Student: The target is a putative chaperone protein from Gammaproteobacteria, possibly just one domain of it.

Target sequence: MIIGIDLGTTNSLAAVWRNGQSELIPNALGKFLTPSVVCVDEDGMVLTGEAARDLQLIKPQNCASNFKRMMGTSKTLKLGGREFRAEELSSLILRQLKEDAEKLFGRRSH

Starting minibinder: DRETAEKIFDSSVGRSPDQIVLERKEDTVEVAVRVKDEKDERTWEEILRYLLPDENYRVVFLRRR

Computed backbone of the complex, before any changes:
């Protein structure tokens, strides 16, 4: 299984390489684009994507977006009272997309 | 595999310089990342430590065309 992920500033997407061509992978909401937003609450619970973007409007202090531009710096972002580097937040988006792809293939095969 | 990753990046995944391709082999994850410069390479090394903390992986960095 070969998974390709495009980590965008605003939205991210994933595709699987099959039969010499790529196929986009829908997220849990059935959409191909996942907003590049992460929320972490004070208990350490992580929310990503569209649900995180929606929560950001209500609890911006727990959420981060547009953090790709901070990658490669020593700066941190504070979510739910915790400090995160942009690289760590990016990994959470990537993990979500990888998980979406694995659900598609884990269900059918091994 | 560098050539396969380039084909995947060119065919369907966006044209963002921050593209990653993952392939799990038996006990190793092969990773190819398209980057624009050496700063991006170091950034992605850190991201991969967060993403694959307990896995053996190999990474190849590809430059944007």
């Amino acid at each position: 299984m070969i998974i390709g992920i495009d980590l965008g500033t605003t939205n991210s997407l994933a595709a699987v390489w099959r039969n010499g061509q790529s196929e986009l992978i829908p997220n849990a909401l059935g959409k191909f684009l996942t907003p590049s937003v992460v929320c972490v609450d004070e208990d350490g619970m992580v929310l990503t994507g569209e649900a995180a973007r929606d929560l950001q409007l209500i609890k911006p202090q727990n959420c981060a977006s547009n953090f790709k531009r901070m990658m490669g710096t020593s700066k941190t972002l504070k979510l739910g009272g915790r400090e995160f580097r942009a690289e760590e937040l990016s990994s959470l988006i990537l993990r979500q997309l990888k998980e979406d792809a694995e659900k598609l293939f884990g269900r059918r095969s091994h | 595999d560098r050539e396969t990753a380039e084909k995947i990046f060119d065919s369907s995944v966006g044209r963002s310089p921050d593209q990653i391709v993952l392939e799990r082999k038996e006990d190793t994850v092969e990773v190819a990342v398209r980057v624009k410069d050496e700063k991006d390479e170091r950034t992605w090394e850190e991201i991969l430590r967060y993403l694959l903390p307990d896995e053996n992986y190999r990474v190849v960095f590809l430059r944007r065309r």

How does the binder sit?

Tutor: Every structure and binding change here comes from a prediction model, not a measurement. The binder's first strand pairs with the target's, with backbone hydrogen bonds from Asp18, Ile20 and Leu22 to target Leu7, Ile5 and Ile3, respectively. Binder Asp18 also forms a salt bridge with target Lys68. The first helix touches target Ile2 and Trp17, while the second lies along target Met71 and the helix spanning Glu87 to Arg95.

Student: What happens to binding when the binder carries S11F, I20V and K39W?

Tutor: It probably deteriorates. Binder Phe11 settles against target Trp17, but Val20 loses its side-chain contact with target Ile5, and Trp39 leaves target Gly72. Their effects can't be separated.

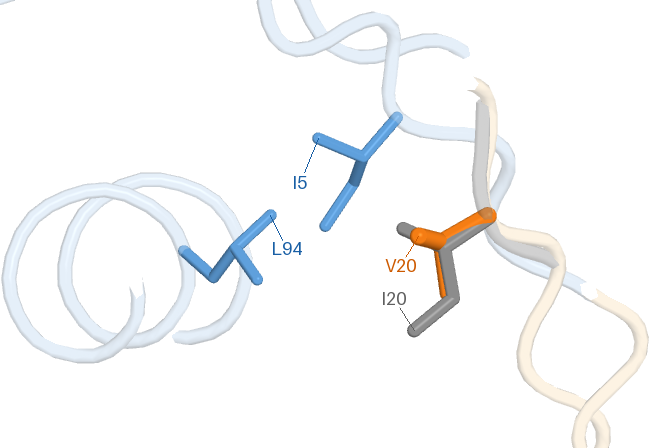
I20V beside target Ile5 and Leu94, with the old side chain gray, the new one orange and target residues blue. These views use one predicted model apiece and draw its polar contacts as dashes; a bond that most other predictions lack is treated as absent in the text.

Student: Tell me if I8V, L22M and I47R compromise binding.

Tutor: Yes, severely, the model predicts, and it cannot place the binder reliably. Binder Ile47 nestles among target Met71, Glu87, Ser90 and Ser91, where a long, charged arginine may fit poorly.

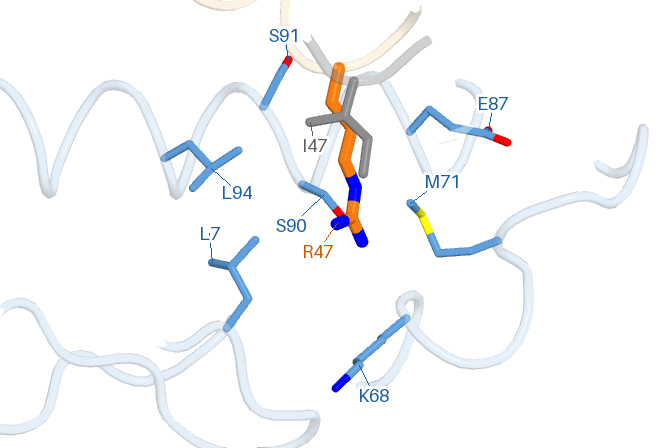
I47R with target Met71, Glu87, Ser90 and Ser91.

Student: Is the E23W variant predicted to be the better binder?

Tutor: No, predicted comparable. Either side chain rests against target Ile2, so the large ring apparently adds little.

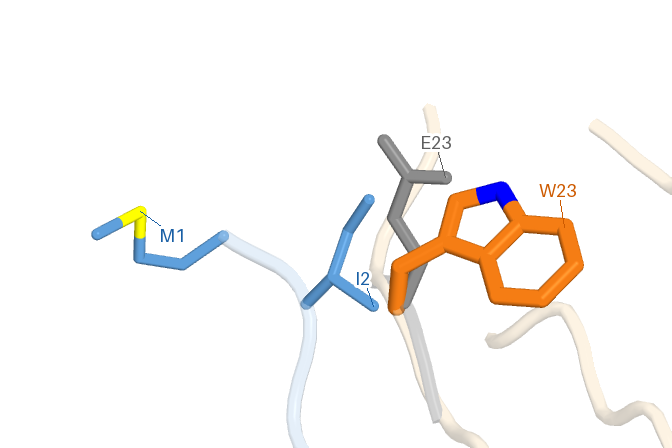
E23W with target Met1 and Ile2.

Student: Say we engineered in S12N, R15H, W44Y and I47H. Gain, loss or no real change?

Tutor: A large predicted loss, with no dependable pose. In the incumbent, our best design so far, Trp44 contacts target Leu7 and Leu94. Making both it and Ile47 more polar may spoil the hydrophobic fit.

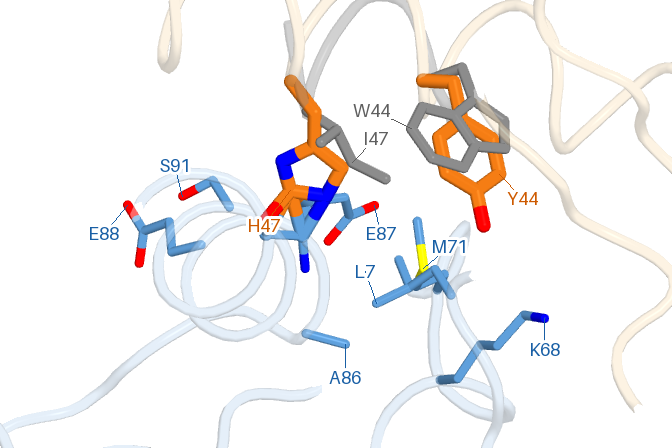
I47H and W44Y with target Leu7, Met71, Glu87 and Ser91.

Student: What happens with V13Y, G14E, L22V and Y50E?

Tutor: Binding probably deteriorates sharply, and the pose is uncertain. Binder Tyr50 lies against target Glu87 and Glu88, which could repel a glutamate, though that is only one suspect.

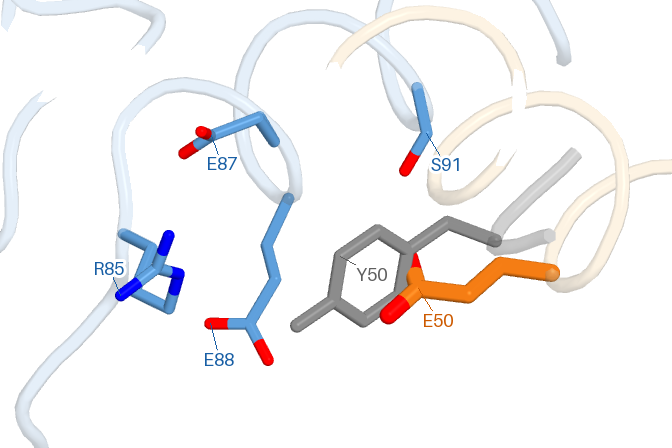
Y50E with target Glu87, Glu88 and Ser91.

Student: Does E46R compromise binding?

Tutor: No, predicted binding is intact. Binder Glu46 pairs with target Arg85 but sits near target Glu87. Arginine reverses which neighbor shares its charge, perhaps an even trade. The incumbent stays.

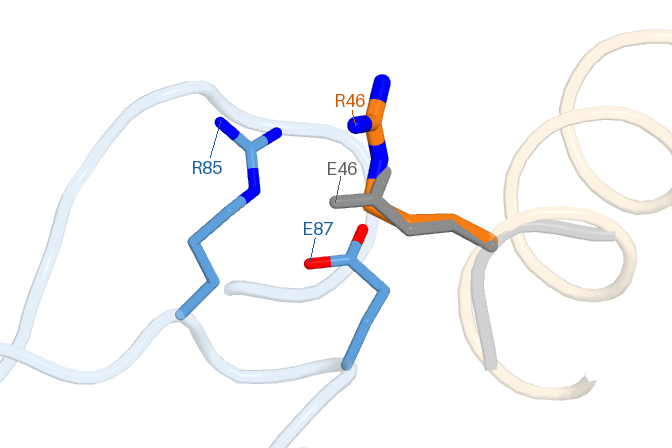
E46R with target Arg85 and Glu87.

Student: Would R15L, I20A and L51N make a better binder?

Tutor: No, predicted far worse, without a trustworthy pose. Binder Ile20 covers target Ile5, and Leu51 meets target Leu94 and Arg95. Alanine and asparagine plausibly offer too little nonpolar surface.

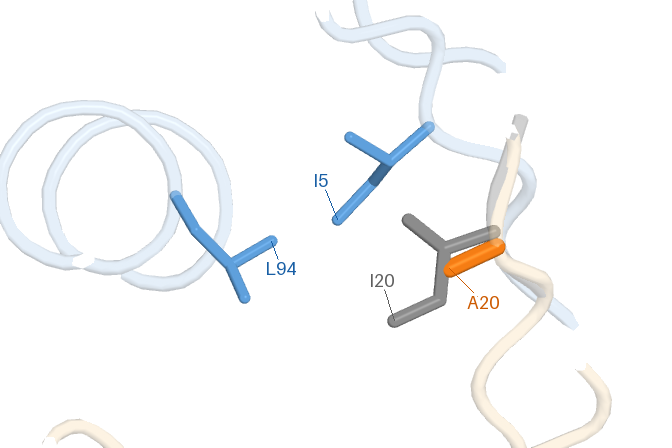
I20A with target Ile5 and Leu94.

Student: Say we introduce V13F. Gain, loss or neither?

Tutor: A predicted gain. The binder's loop valine only grazes target Leu13, whereas phenylalanine spreads across target Gly4 to Asp6 and Leu13 to Ala15. Covering this mostly nonpolar surface seems to outweigh a lost hydrogen bond from binder Ser16 to target Asp6. This becomes the incumbent.

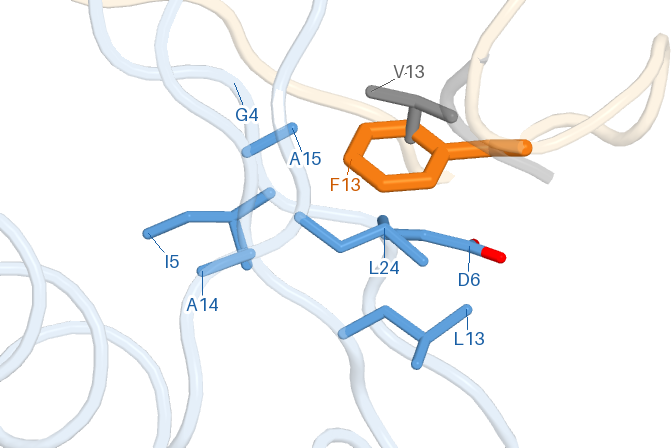
V13F with target Gly4, Ile5, Asp6, Leu13, Ala14 and Ala15.

Student: What does I20T do to binding?

Tutor: It probably deteriorates greatly. The backbone bond to target Ile5 survives, but the side-chain packing goes. Threonine's hydroxyl likely suits this greasy spot poorly.

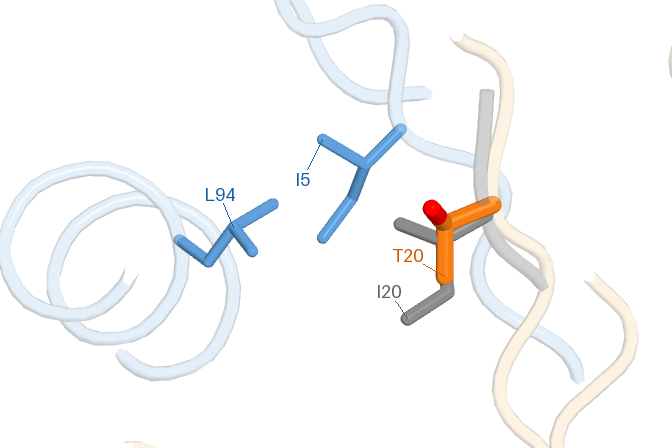
I20T with target Ile5 and Leu94.

Student: Tell me if T4E, G14M, S16T and E46R compromise binding.

Tutor: They don't; they are predicted to strengthen it, and all four carry forward. Binder position 4 moves from target Trp17 to Leu33, Met14 and Thr16 make no lasting contact, and Arg46 gives up the salt bridge as before. The contacts don't explain the gain.

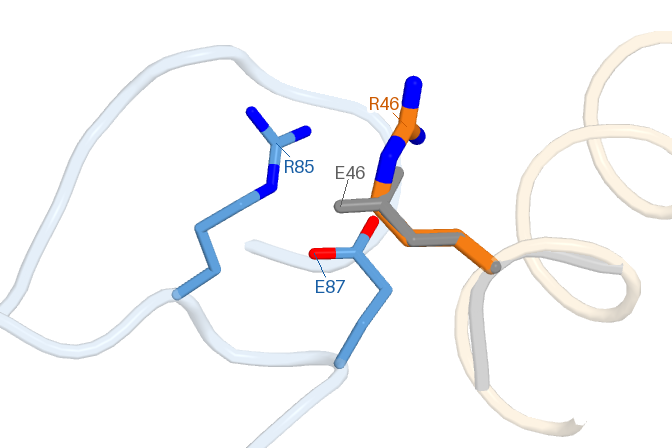
E46R with target Arg85 and Glu87.

Student: Is the variant with E4D, E6A and R24Y better?

Tutor: No, predicted comparable, so the incumbent stands. Binder position 24 trades target His110 for a broader patch, with hydrogen bonds to target Glu102 and the Met1 backbone. Asp4 loses target Leu33, however, and Ala6 touches nothing steadily, so the effects may cancel.

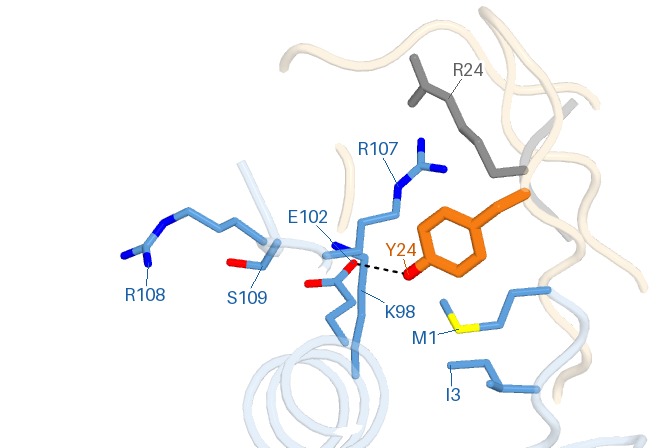
R24Y with target Met1, Ile3, Lys98, Glu102 and Arg107.

Student: Suppose we make D1S, F13Y, Q19A and R24L. Gain or loss?

Tutor: A predicted loss. Binder Leu24 reaches target Met1, but Ser1 lets go of target Lys31 to Leu33, and Ala19 loses the hydrogen bond to target Asp6. Tyr13 moves from target Gly4 and Ile5 to Ser22 and Leu24, perhaps to accommodate its hydroxyl.

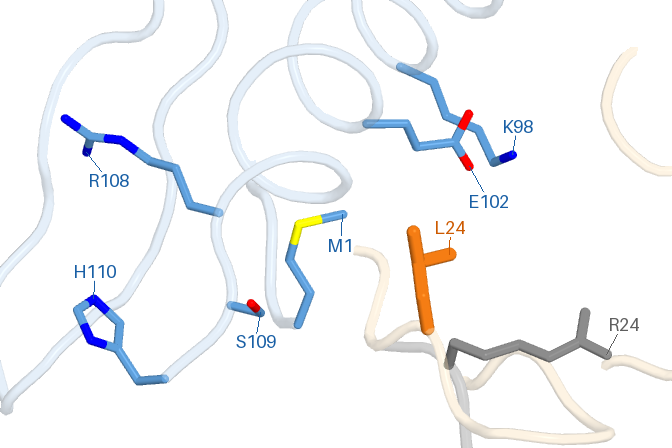
R24L with target Met1, Lys98, Glu102 and His110.

Student: What happens with A5L, E6R and Y50L?

Tutor: Binding probably improves, giving a new incumbent. Binder Leu5 extends alanine's contact with target Leu24 to Leu13 and Leu33, and Arg6 and Asp10 gain hydrogen bonds to target Ser22. Leu50 drops target Glu87 but keeps Glu88, Ser91 and the backbone bond to Arg95. A better-seated first helix is plausible, though no substitution is isolated.

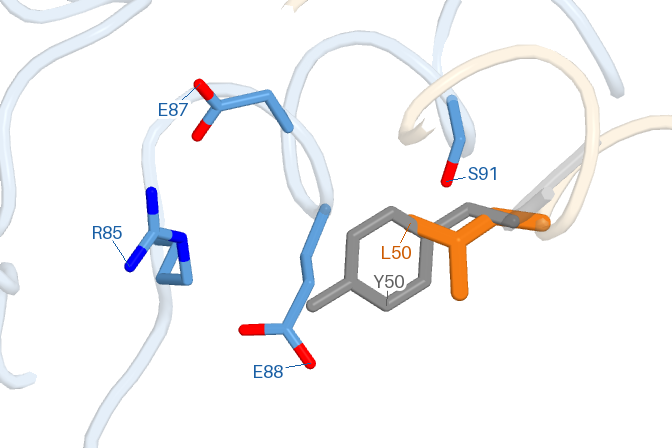
Y50L with target Glu87, Glu88 and Ser91.

Student: Does I20V alone compromise binding?

Tutor: No, it is predicted intact, and the incumbent keeps isoleucine. Here valine retains both the backbone bond and the packing with target Ile5. Similarly shaped threonine fares far worse, suggesting that nonpolar character matters more than one methyl group.

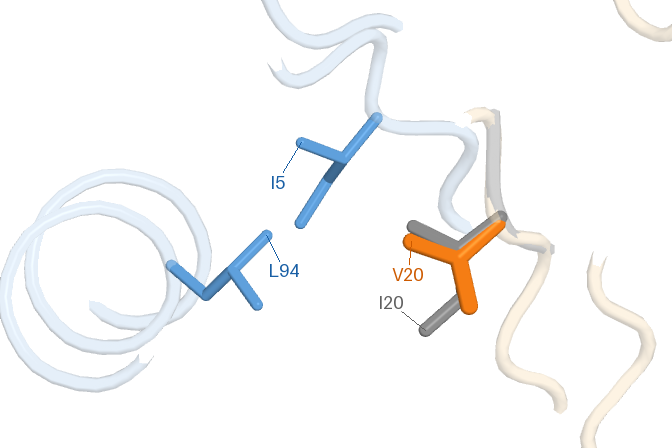
I20V with target Ile5 and Leu94.

Student: Do R2L, L50N and L52V give a better binder?

Tutor: No, predicted much worse. Binder Leu2 loses target Phe32, and Asn50 keeps only the backbone bond to target Arg95, while position 52 still just brushes target Lys98. Binder Leu5 and Arg6 also shed contacts, so both helices seem to loosen.

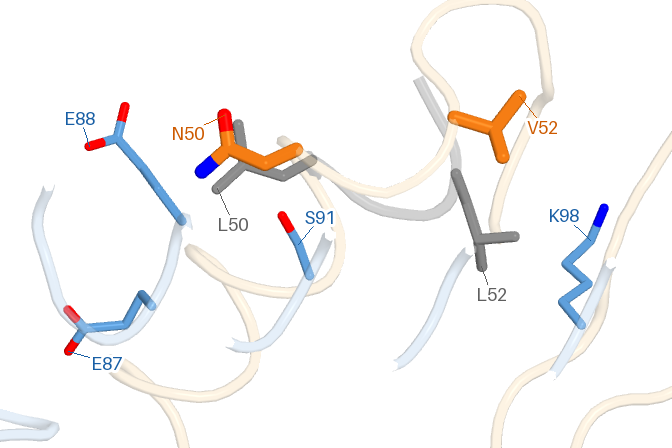
L50N and L52V with target Glu88, Ser91 and Lys98.

Student: Say we engineered in Q19Y. Gain, loss or no change?

Tutor: A large predicted loss. Tyrosine still touches target Asp6, but binder Phe9 and Phe13 lose target Trp17, and Trp44 loses target Leu7. The bulky ring may disturb the wider fit.

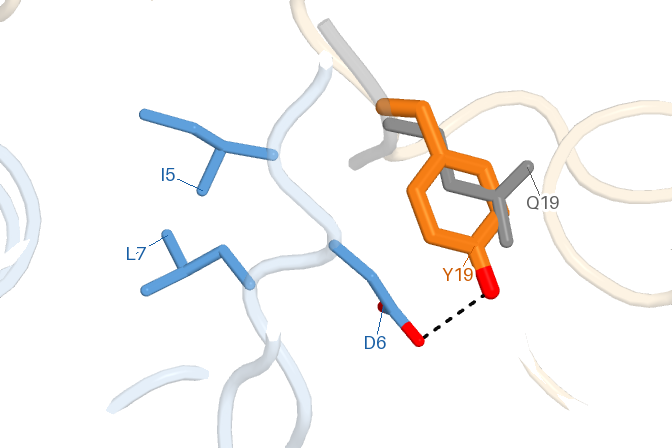
Q19Y with target Ile5, Asp6 and Leu7.

Student: What happens with R2K, Q19M, K39I and L52K?

Tutor: Binding probably falls steeply. The original residues touch target Phe32, Asp6, Gly72 and, faintly, Lys98, but the variant has no reliable pose, so the cause is unclear.

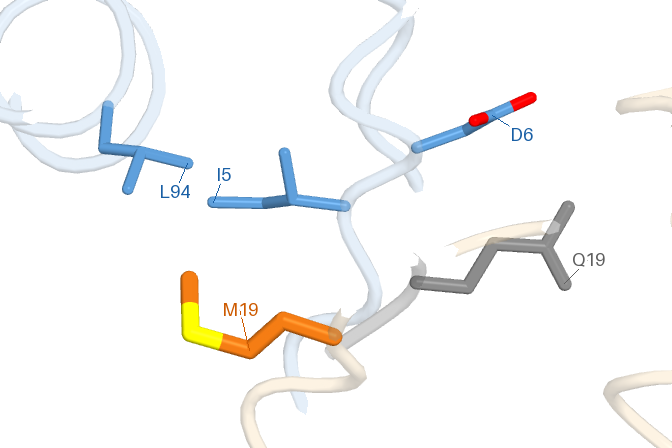
Q19M, with the variant laid onto the earlier design's pose, near target Ile5, Asp6 and Leu94.

Student: Tell me if F9L, F13L and I47R compromise binding.

Tutor: Yes, heavily, by prediction. Binder position 9 loses target Leu13, Ala15, Trp17 and Leu24, position 13 leaves target Gly4, Ile5 and Trp17, and Arg47 keeps only target Met71. Leucines may be too small to replace those rings.

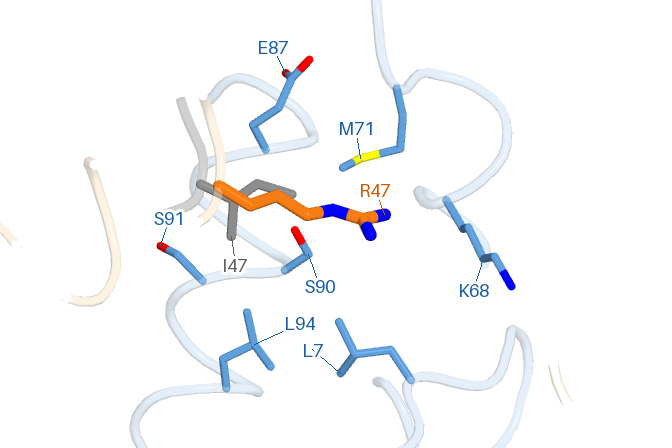
I47R with target Met71, Glu87 and Ser91.

Student: Is the D18S variant the better binder?

Tutor: No, predicted worse. The salt bridge to target Lys68 and backbone bond to target Leu7 vanish, and the pose shifts, with binder Gln19 now bonding to target Ile5. The aspartate's charge may hold the strand in register.

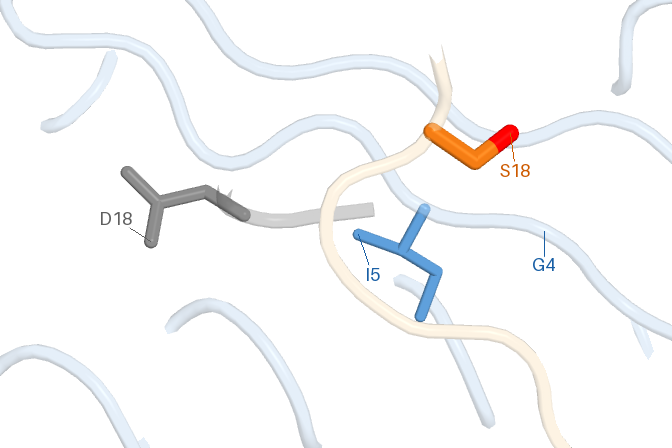
D18S, with the old binder laid onto the new pose, near target Gly4 and Ile5.

Student: Which design comes out best?

Tutor: The incumbent carrying T4E, A5L, E6R, V13F, G14M, S16T, E46R and Y50L. It is predicted to bind far better than the start, with a confidently modelled interface.

Final sequence: DREELRKIFDSSFMRTPDQIVLERKEDTVEVAVRVKDEKDERTWERILRLLLPDENYRVVFLRRR

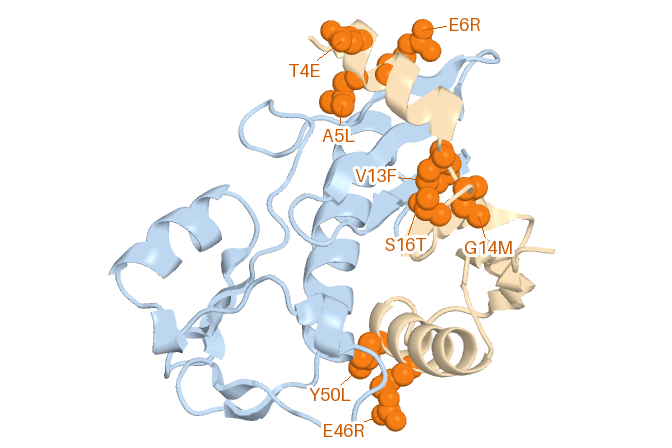
The final complex, target pale blue and binder pale orange, with side chains that differ from the start as orange spheres.

Student: So what does this target want from a binder?

Tutor: The predictions favor a strand paired with target Ile3 to Leu7, with aspartate at binder position 18 for target Lys68, glutamine at 19, and isoleucine or valine at 20. They also favor phenylalanine at 13 over the target's strand surface.

Evidence from combined substitutions is less certain. It supports binder Leu5 and Phe9 on the hydrophobic patch around target Leu13 and Leu24, with Arg6 and Asp10 reaching target Ser22. On the second helix, it supports hydrophobic side chains at 44, 47, 50 and 51. Positions 23 and 46 seem tolerant.

The predictions argue against a polar residue at binder position 20, a bulky ring at 19 and losing the charge at 18. More tentatively, avoid shrinking the two phenylalanines or putting polar groups on the second helix's hydrophobic face.